Mutating a minibinder against a TfoX N-terminal domain-containing protein

The target is a TfoX N-terminal domain-containing protein from Pseudomonadota.

Target sequence: MAAADSFHEYVKELFAGVGPVQIKRMFGGAGGYADGVMFLLLGNETIHIKVDDALKLELREEGSGPFAWTPQGGPRAGETIDLGYWRLPDSALDDPDEAAIWGRKALAVARAKAAGRPKKPARARAVKQKSSATSKTTKKNKR

Starting binder sequence: NEEEFKFMLWGILVKYSHKDLIKYRKKVKRFMAENPQWRDMLEIVLKLLNFLIEYKKELEEMAAQ

All structures and binding effects here are computed predictions, not measurements.

Is mutating the binder's glutamate 3 to serine and phenylalanine 5 to tryptophan deleterious to binding? No, it is predicted to be neutral, and the starting design remains the incumbent. In the first helix, Trp5 gains contact with target Trp69, while position 3 still has no steady partner. Binder Phe7 and Leu42 lose contacts, perhaps offsetting the gain.

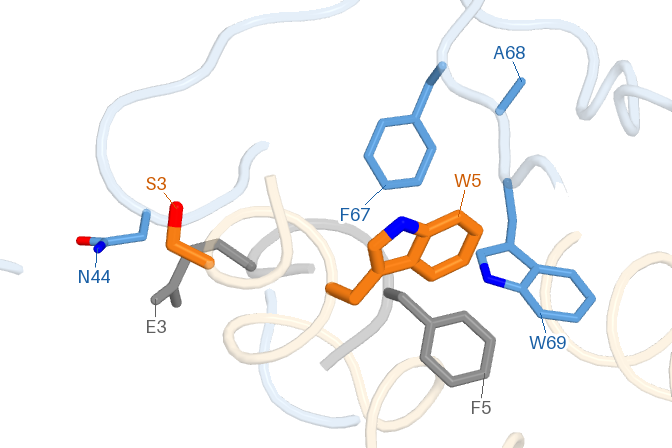
Phenylalanine 5 to tryptophan and glutamate 3 to serine, with old side chains gray, new ones orange, and target residues including Phe67 and Trp69 blue. Dashes in these pictures mark polar contacts in a single prediction; the description keeps to bonds found in a majority of the models.

Do glutamate 3 to aspartate, methionine 8 to valine, phenylalanine 31 to histidine and tyrosine 55 to glutamine tend to improve or spoil binding? They tend to spoil predicted binding. In the fourth helix, Gln55 keeps target Pro75 and Arg76 but loses Trp69, and the binder shifts. The missing aromatic ring may matter, since the other mutated positions had little contact to lose.

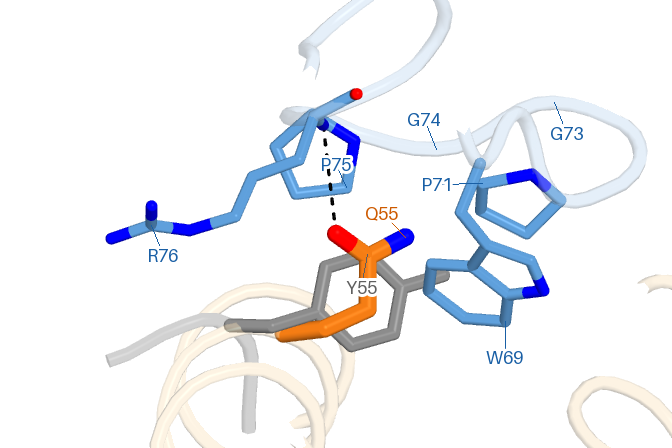
Tyrosine 55 to glutamine, with target Trp69, Pro75 and Arg76.

Would glutamate 3 to aspartate, leucine 42 to isoleucine, isoleucine 44 to methionine and glutamate 54 to glutamine help or hurt? Hurt badly, by prediction. The mutant cannot be placed reliably. In the incumbent, Leu42 rests against target Met26 and Phe27, and Ile44 against target Met38, Leu41, Leu83 and Tyr85, so reshaping both may upset a hydrophobic fit.

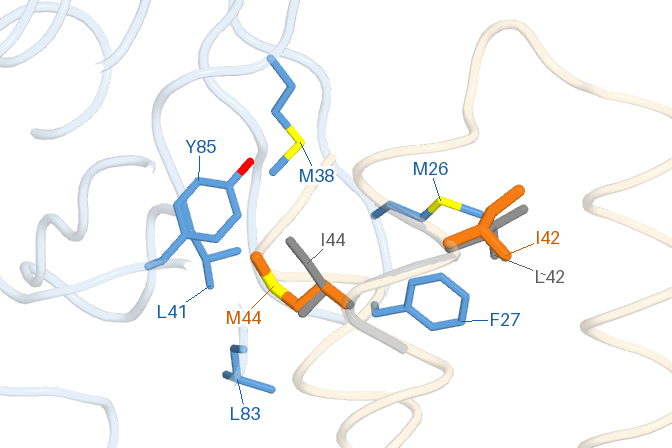
Isoleucine 44 to methionine and leucine 42 to isoleucine, overlaid on the earlier pose, with target Met26, Phe27, Met38 and Tyr85.

Is it true that phenylalanine 51 to tyrosine and tyrosine 55 to aspartate would leave binding unaffected? No, predicted binding drops. Both positions lose target Trp69, and position 51 also loses target Glu79. Asp55 hydrogen-bonds to the backbone of target Arg76, but the binder shifts and its Glu58 loses a salt bridge to that arginine. The new bond seems insufficient compensation.

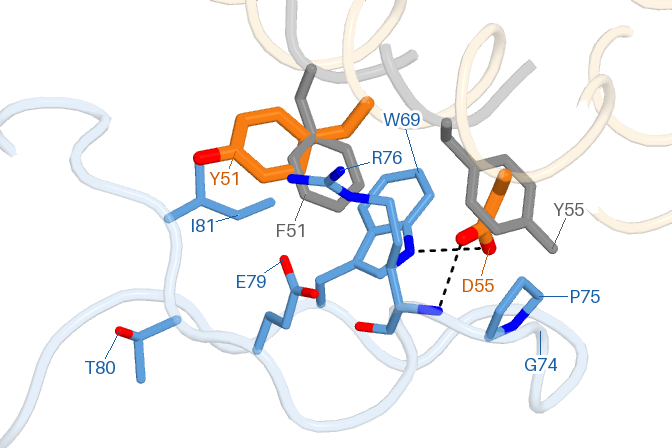
Tyrosine 55 to aspartate and phenylalanine 51 to tyrosine, with target Trp69, Arg76 and Ile81.

Are glutamate 4 to tyrosine, leucine 13 to tyrosine, methionine 41 to leucine and methionine 62 to isoleucine deleterious together? Yes, deleterious as modelled. In the fourth helix, the binder's Met41 reaches target Met26, Ala30, Met38 and Leu41; the shorter, branched leucine keeps only the methionines, suggesting a poorly filled pocket. Binder Asp40 also loses its salt bridge with target Arg117.

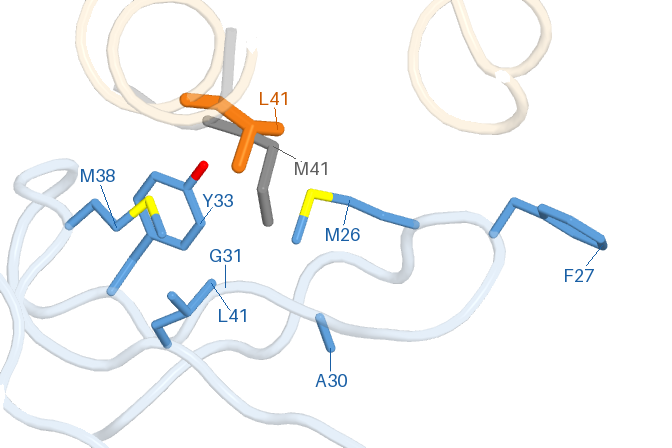
Methionine 41 to leucine, with target Met26, Ala30, Met38 and Leu41.

Do phenylalanine 7 to asparagine, isoleucine 44 to valine, lysine 47 to glutamate and tyrosine 55 to tryptophan improve or spoil binding? They are predicted to spoil it. All four original residues touch the target, including Phe7 at its Gly28 and Lys47 at its Leu83. Without a dependable model of the mutant complex, no single mutation can be blamed.

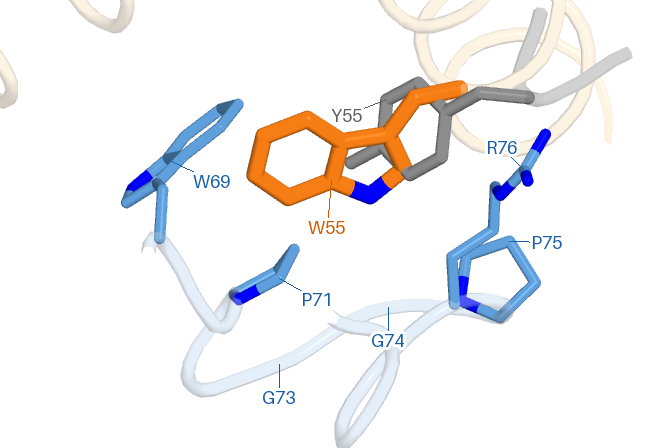
Tyrosine 55 to tryptophan, with target Trp69, Pro75 and Arg76.

Would phenylalanine 7 to glutamine, arginine 39 to glutamate, phenylalanine 51 to tyrosine and glutamate 54 to glycine help or hurt? Hurt, according to the prediction. Glu39 should relieve repulsion from target Arg117, but glycine tends to destabilize helices, and two contacting phenylalanines are replaced. The mutant's placement is too uncertain to confirm these effects.

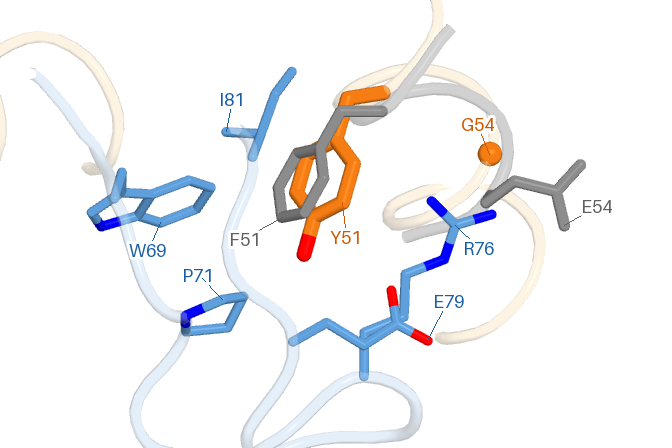
Phenylalanine 51 to tyrosine and glutamate 54 to glycine, with target Trp69, Arg76 and Ile81.

Is it true that phenylalanine 5 to tyrosine, phenylalanine 7 to tyrosine, leucine 9 to glutamate and arginine 39 to tyrosine would leave binding unaffected? Yes, predicted binding is essentially unaffected, and the incumbent stays. Binder Tyr5 and Met8 gain backbone hydrogen bonds with target Phe27 and Gly28, respectively. However, position 7 disengages and binder Leu48 loses target Leu83, which looks like an even trade.

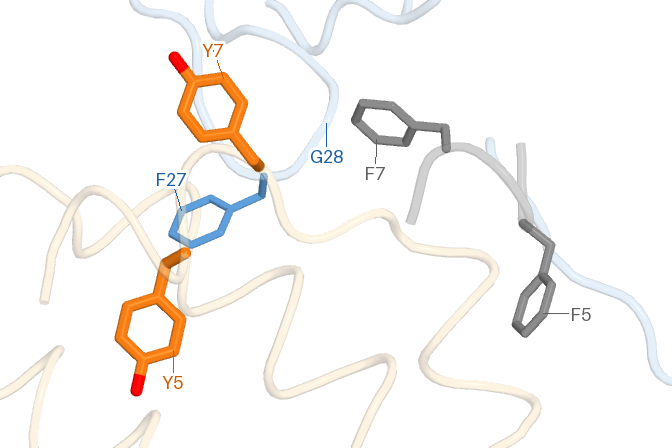
Phenylalanines 5 and 7 to tyrosine, with the old binder overlaid on the new pose and target Phe27 and Gly28.

Are leucine 9 to threonine, tryptophan 10 to phenylalanine, isoleucine 44 to valine and methionine 62 to glutamate deleterious? No, they are predicted to be advantageous, and all four pass into the new incumbent. In the second helix, Phe10 meets target Phe27, whereas Trp10 had no steady partner. Binder Met8 joins it there, and binder Phe5 hydrogen-bonds to that residue's backbone. These gains may outweigh losses that include Val44 leaving target Met38 and Glu62 leaving target Pro75, though no mutation can be credited alone.

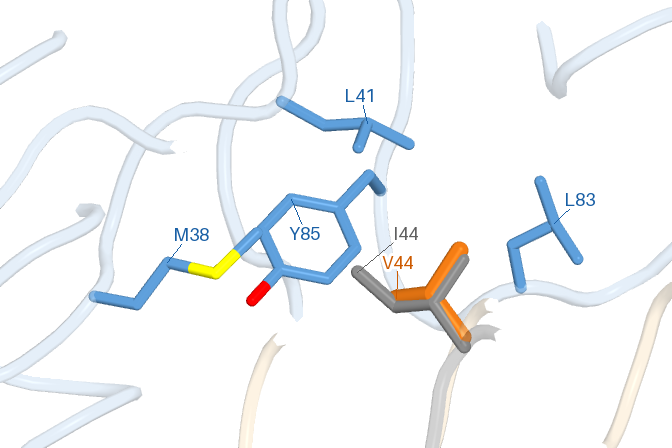
Isoleucine 44 to valine, with target Met38, Leu41, Leu83 and Tyr85.

Do phenylalanine 5 to histidine and methionine 41 to tyrosine tend to improve or spoil binding? They tend to spoil computed binding. Tyr41 keeps the pocket contacts and adds hydrogen bonds to the target backbone at Met26 and Gly29. Yet the binder shifts, and its positions 5, 8 and 45 let go of target Phe27, probably a greater loss.

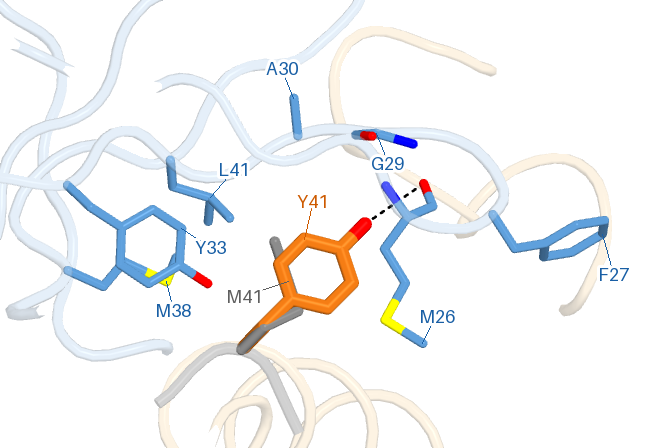
Methionine 41 to tyrosine, with target Met26, Gly29, Ala30 and Met38.

Would lysine 6 to threonine, valine 14 to isoleucine, aspartate 40 to phenylalanine and glutamate 54 to tryptophan help or hurt? Hurt, with a large predicted loss. Bulky rings replace Asp40, beside target Met38, and Glu54, which only grazes target Arg76. Crowding or lost negative charge could contribute, but there is no trustworthy pose to show why the mutant suffers.

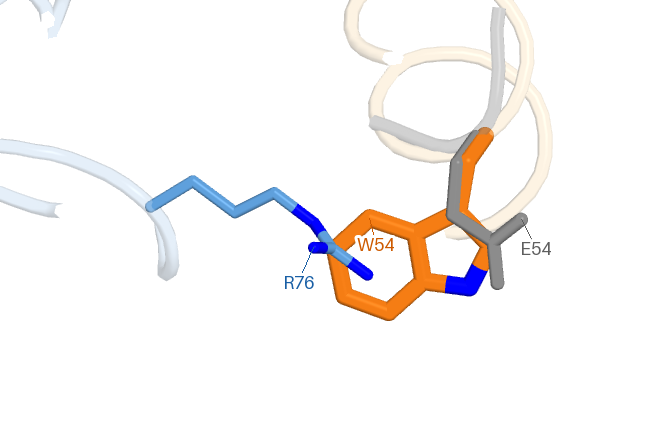
Glutamate 54 to tryptophan, overlaid on the earlier pose, with target Arg76.

Is it true that lysine 6 to leucine, leucine 13 to valine, methionine 41 to threonine and lysine 47 to methionine would leave binding unaffected? No, predicted binding drops sharply. The new contacts are uncertain, but small, polar threonine seems ill suited to the hydrophobic pocket, and valine may fall short of target Phe27, which binder Leu13 reaches.

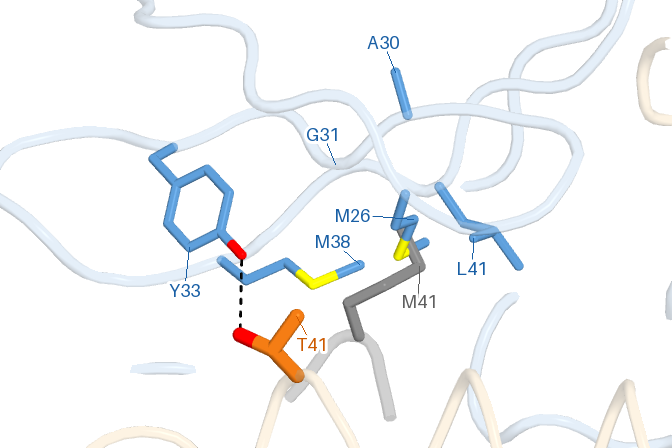
Methionine 41 to threonine, with target Met26, Ala30, Met38 and Leu41.

Are phenylalanine 5 to methionine, lysine 6 to methionine, methionine 41 to tyrosine and valine 45 to serine deleterious? Yes, they are predicted to be. Tyr41 retains methionine's partners, but positions 5 and 45 lose target Phe27, as does binder Met8. Again, the loosened hold on that ring may matter more than the tyrosine.

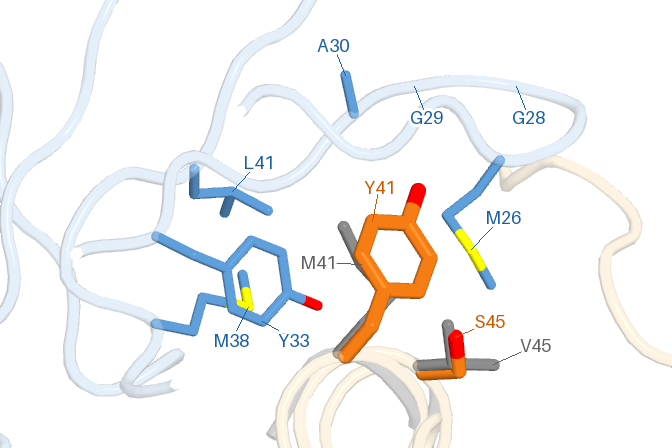
Methionine 41 to tyrosine and valine 45 to serine, with target Met26, Ala30 and Met38.

Do arginine 39 to glutamine and glutamate 58 to tryptophan improve or spoil binding? They seem to do neither in the prediction, so the incumbent stands. Gln39 still touches target Arg117, without the like-charge repulsion. Farther along the fourth helix, Trp58 trades a salt bridge with target Arg76 for contact with target Pro75, and the effects may cancel.

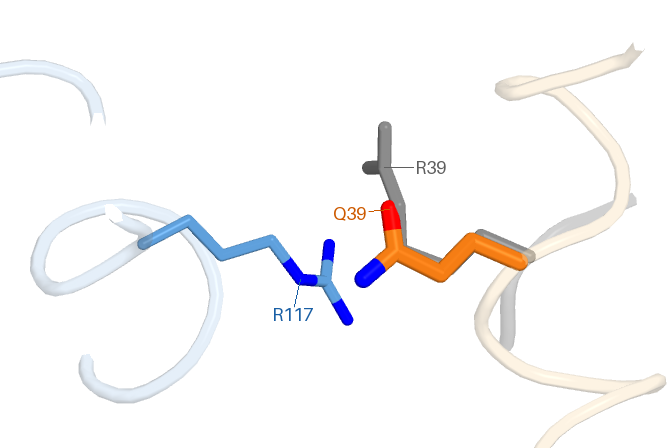
Arginine 39 to glutamine, with target Arg117.

Would tryptophan 38 to tyrosine and methionine 41 to phenylalanine help or hurt? Help, by prediction, and this mutant becomes the incumbent. Tyr38 keeps tryptophan's partners, target Lys24 and Met26. Phe41 retains the pocket contacts and adds target Phe27 and Gly31, while binder Lys6 and Met8 gain backbone hydrogen bonds with target Gly28. A nonpolar ring plausibly fills the pocket better, although neither mutation is tested alone.

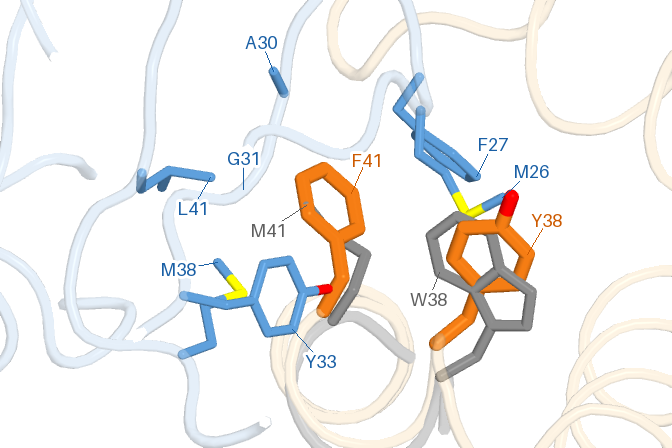
Methionine 41 to phenylalanine and tryptophan 38 to tyrosine, with target Met26, Phe27, Gly31 and Met38.

Is it true that lysine 6 to glutamine and isoleucine 22 to leucine would leave binding unaffected? Yes, essentially unaffected as computed, and neither is kept. Position 22, in the third helix, has no steady target contact either way. Gln6 loses the backbone bond to target Gly28, suggesting that this bond is dispensable.

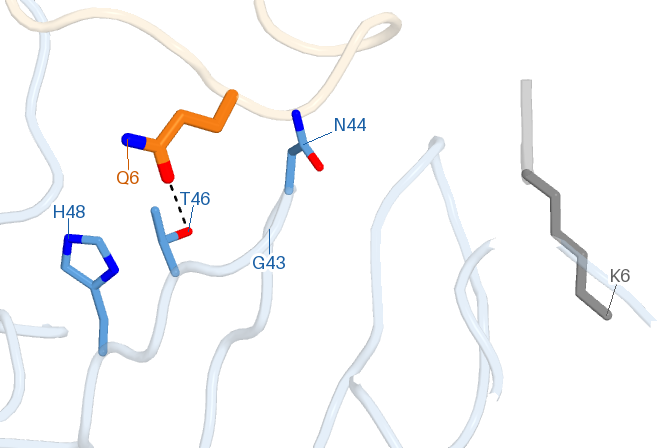
Lysine 6 to glutamine, with the old binder overlaid on the new pose and target Asn44, Thr46 and His48.

The best design carries Thr9, Phe10, Tyr38, Phe41, Val44 and Glu62. Its interface is confidently modelled, and it is predicted to bind far better than the starting design.

Final binder sequence: NEEEFKFMTFGILVKYSHKDLIKYRKKVKRFMAENPQYRDFLEVVLKLLNFLIEYKKELEEEAAQ

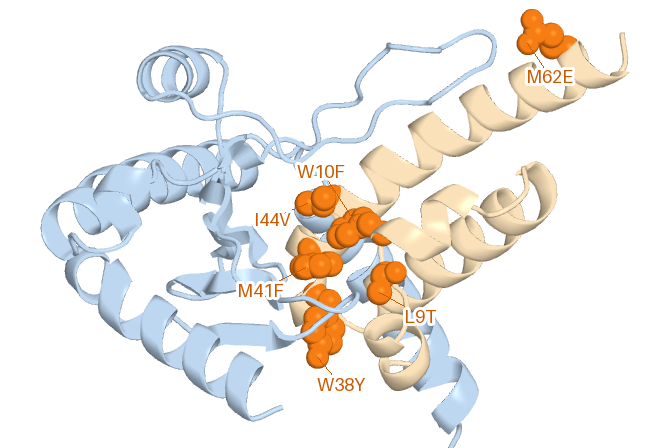
The final complex, with the target pale blue, the binder pale orange and the mutated side chains as orange spheres.

The predictions favor a binder that surrounds target Phe27 with hydrophobic side chains, here Phe5, Met8, Phe10, Leu13 and Val45, and hydrogen-bonds to that loop's backbone. Along the binder's fourth helix, they favor phenylalanine at 41 alongside tyrosine at 38, a branched aliphatic residue at 44 against target Leu83 and Tyr85, and Phe51 and Tyr55 against target Trp69. Acidic binder residues at 40 and 43 pair with target Arg117, while the salt bridge from position 58 appears replaceable.

The warnings are tentative because mutations always come in groups. The predictions disfavor mutants with leucine, threonine or tyrosine at binder position 41, serine at 45, replacements at 51 or 55, or bulky rings at both 40 and 54. They also suggest avoiding new hydrogen bonds that come at the cost of packing around target Phe27 or Trp69.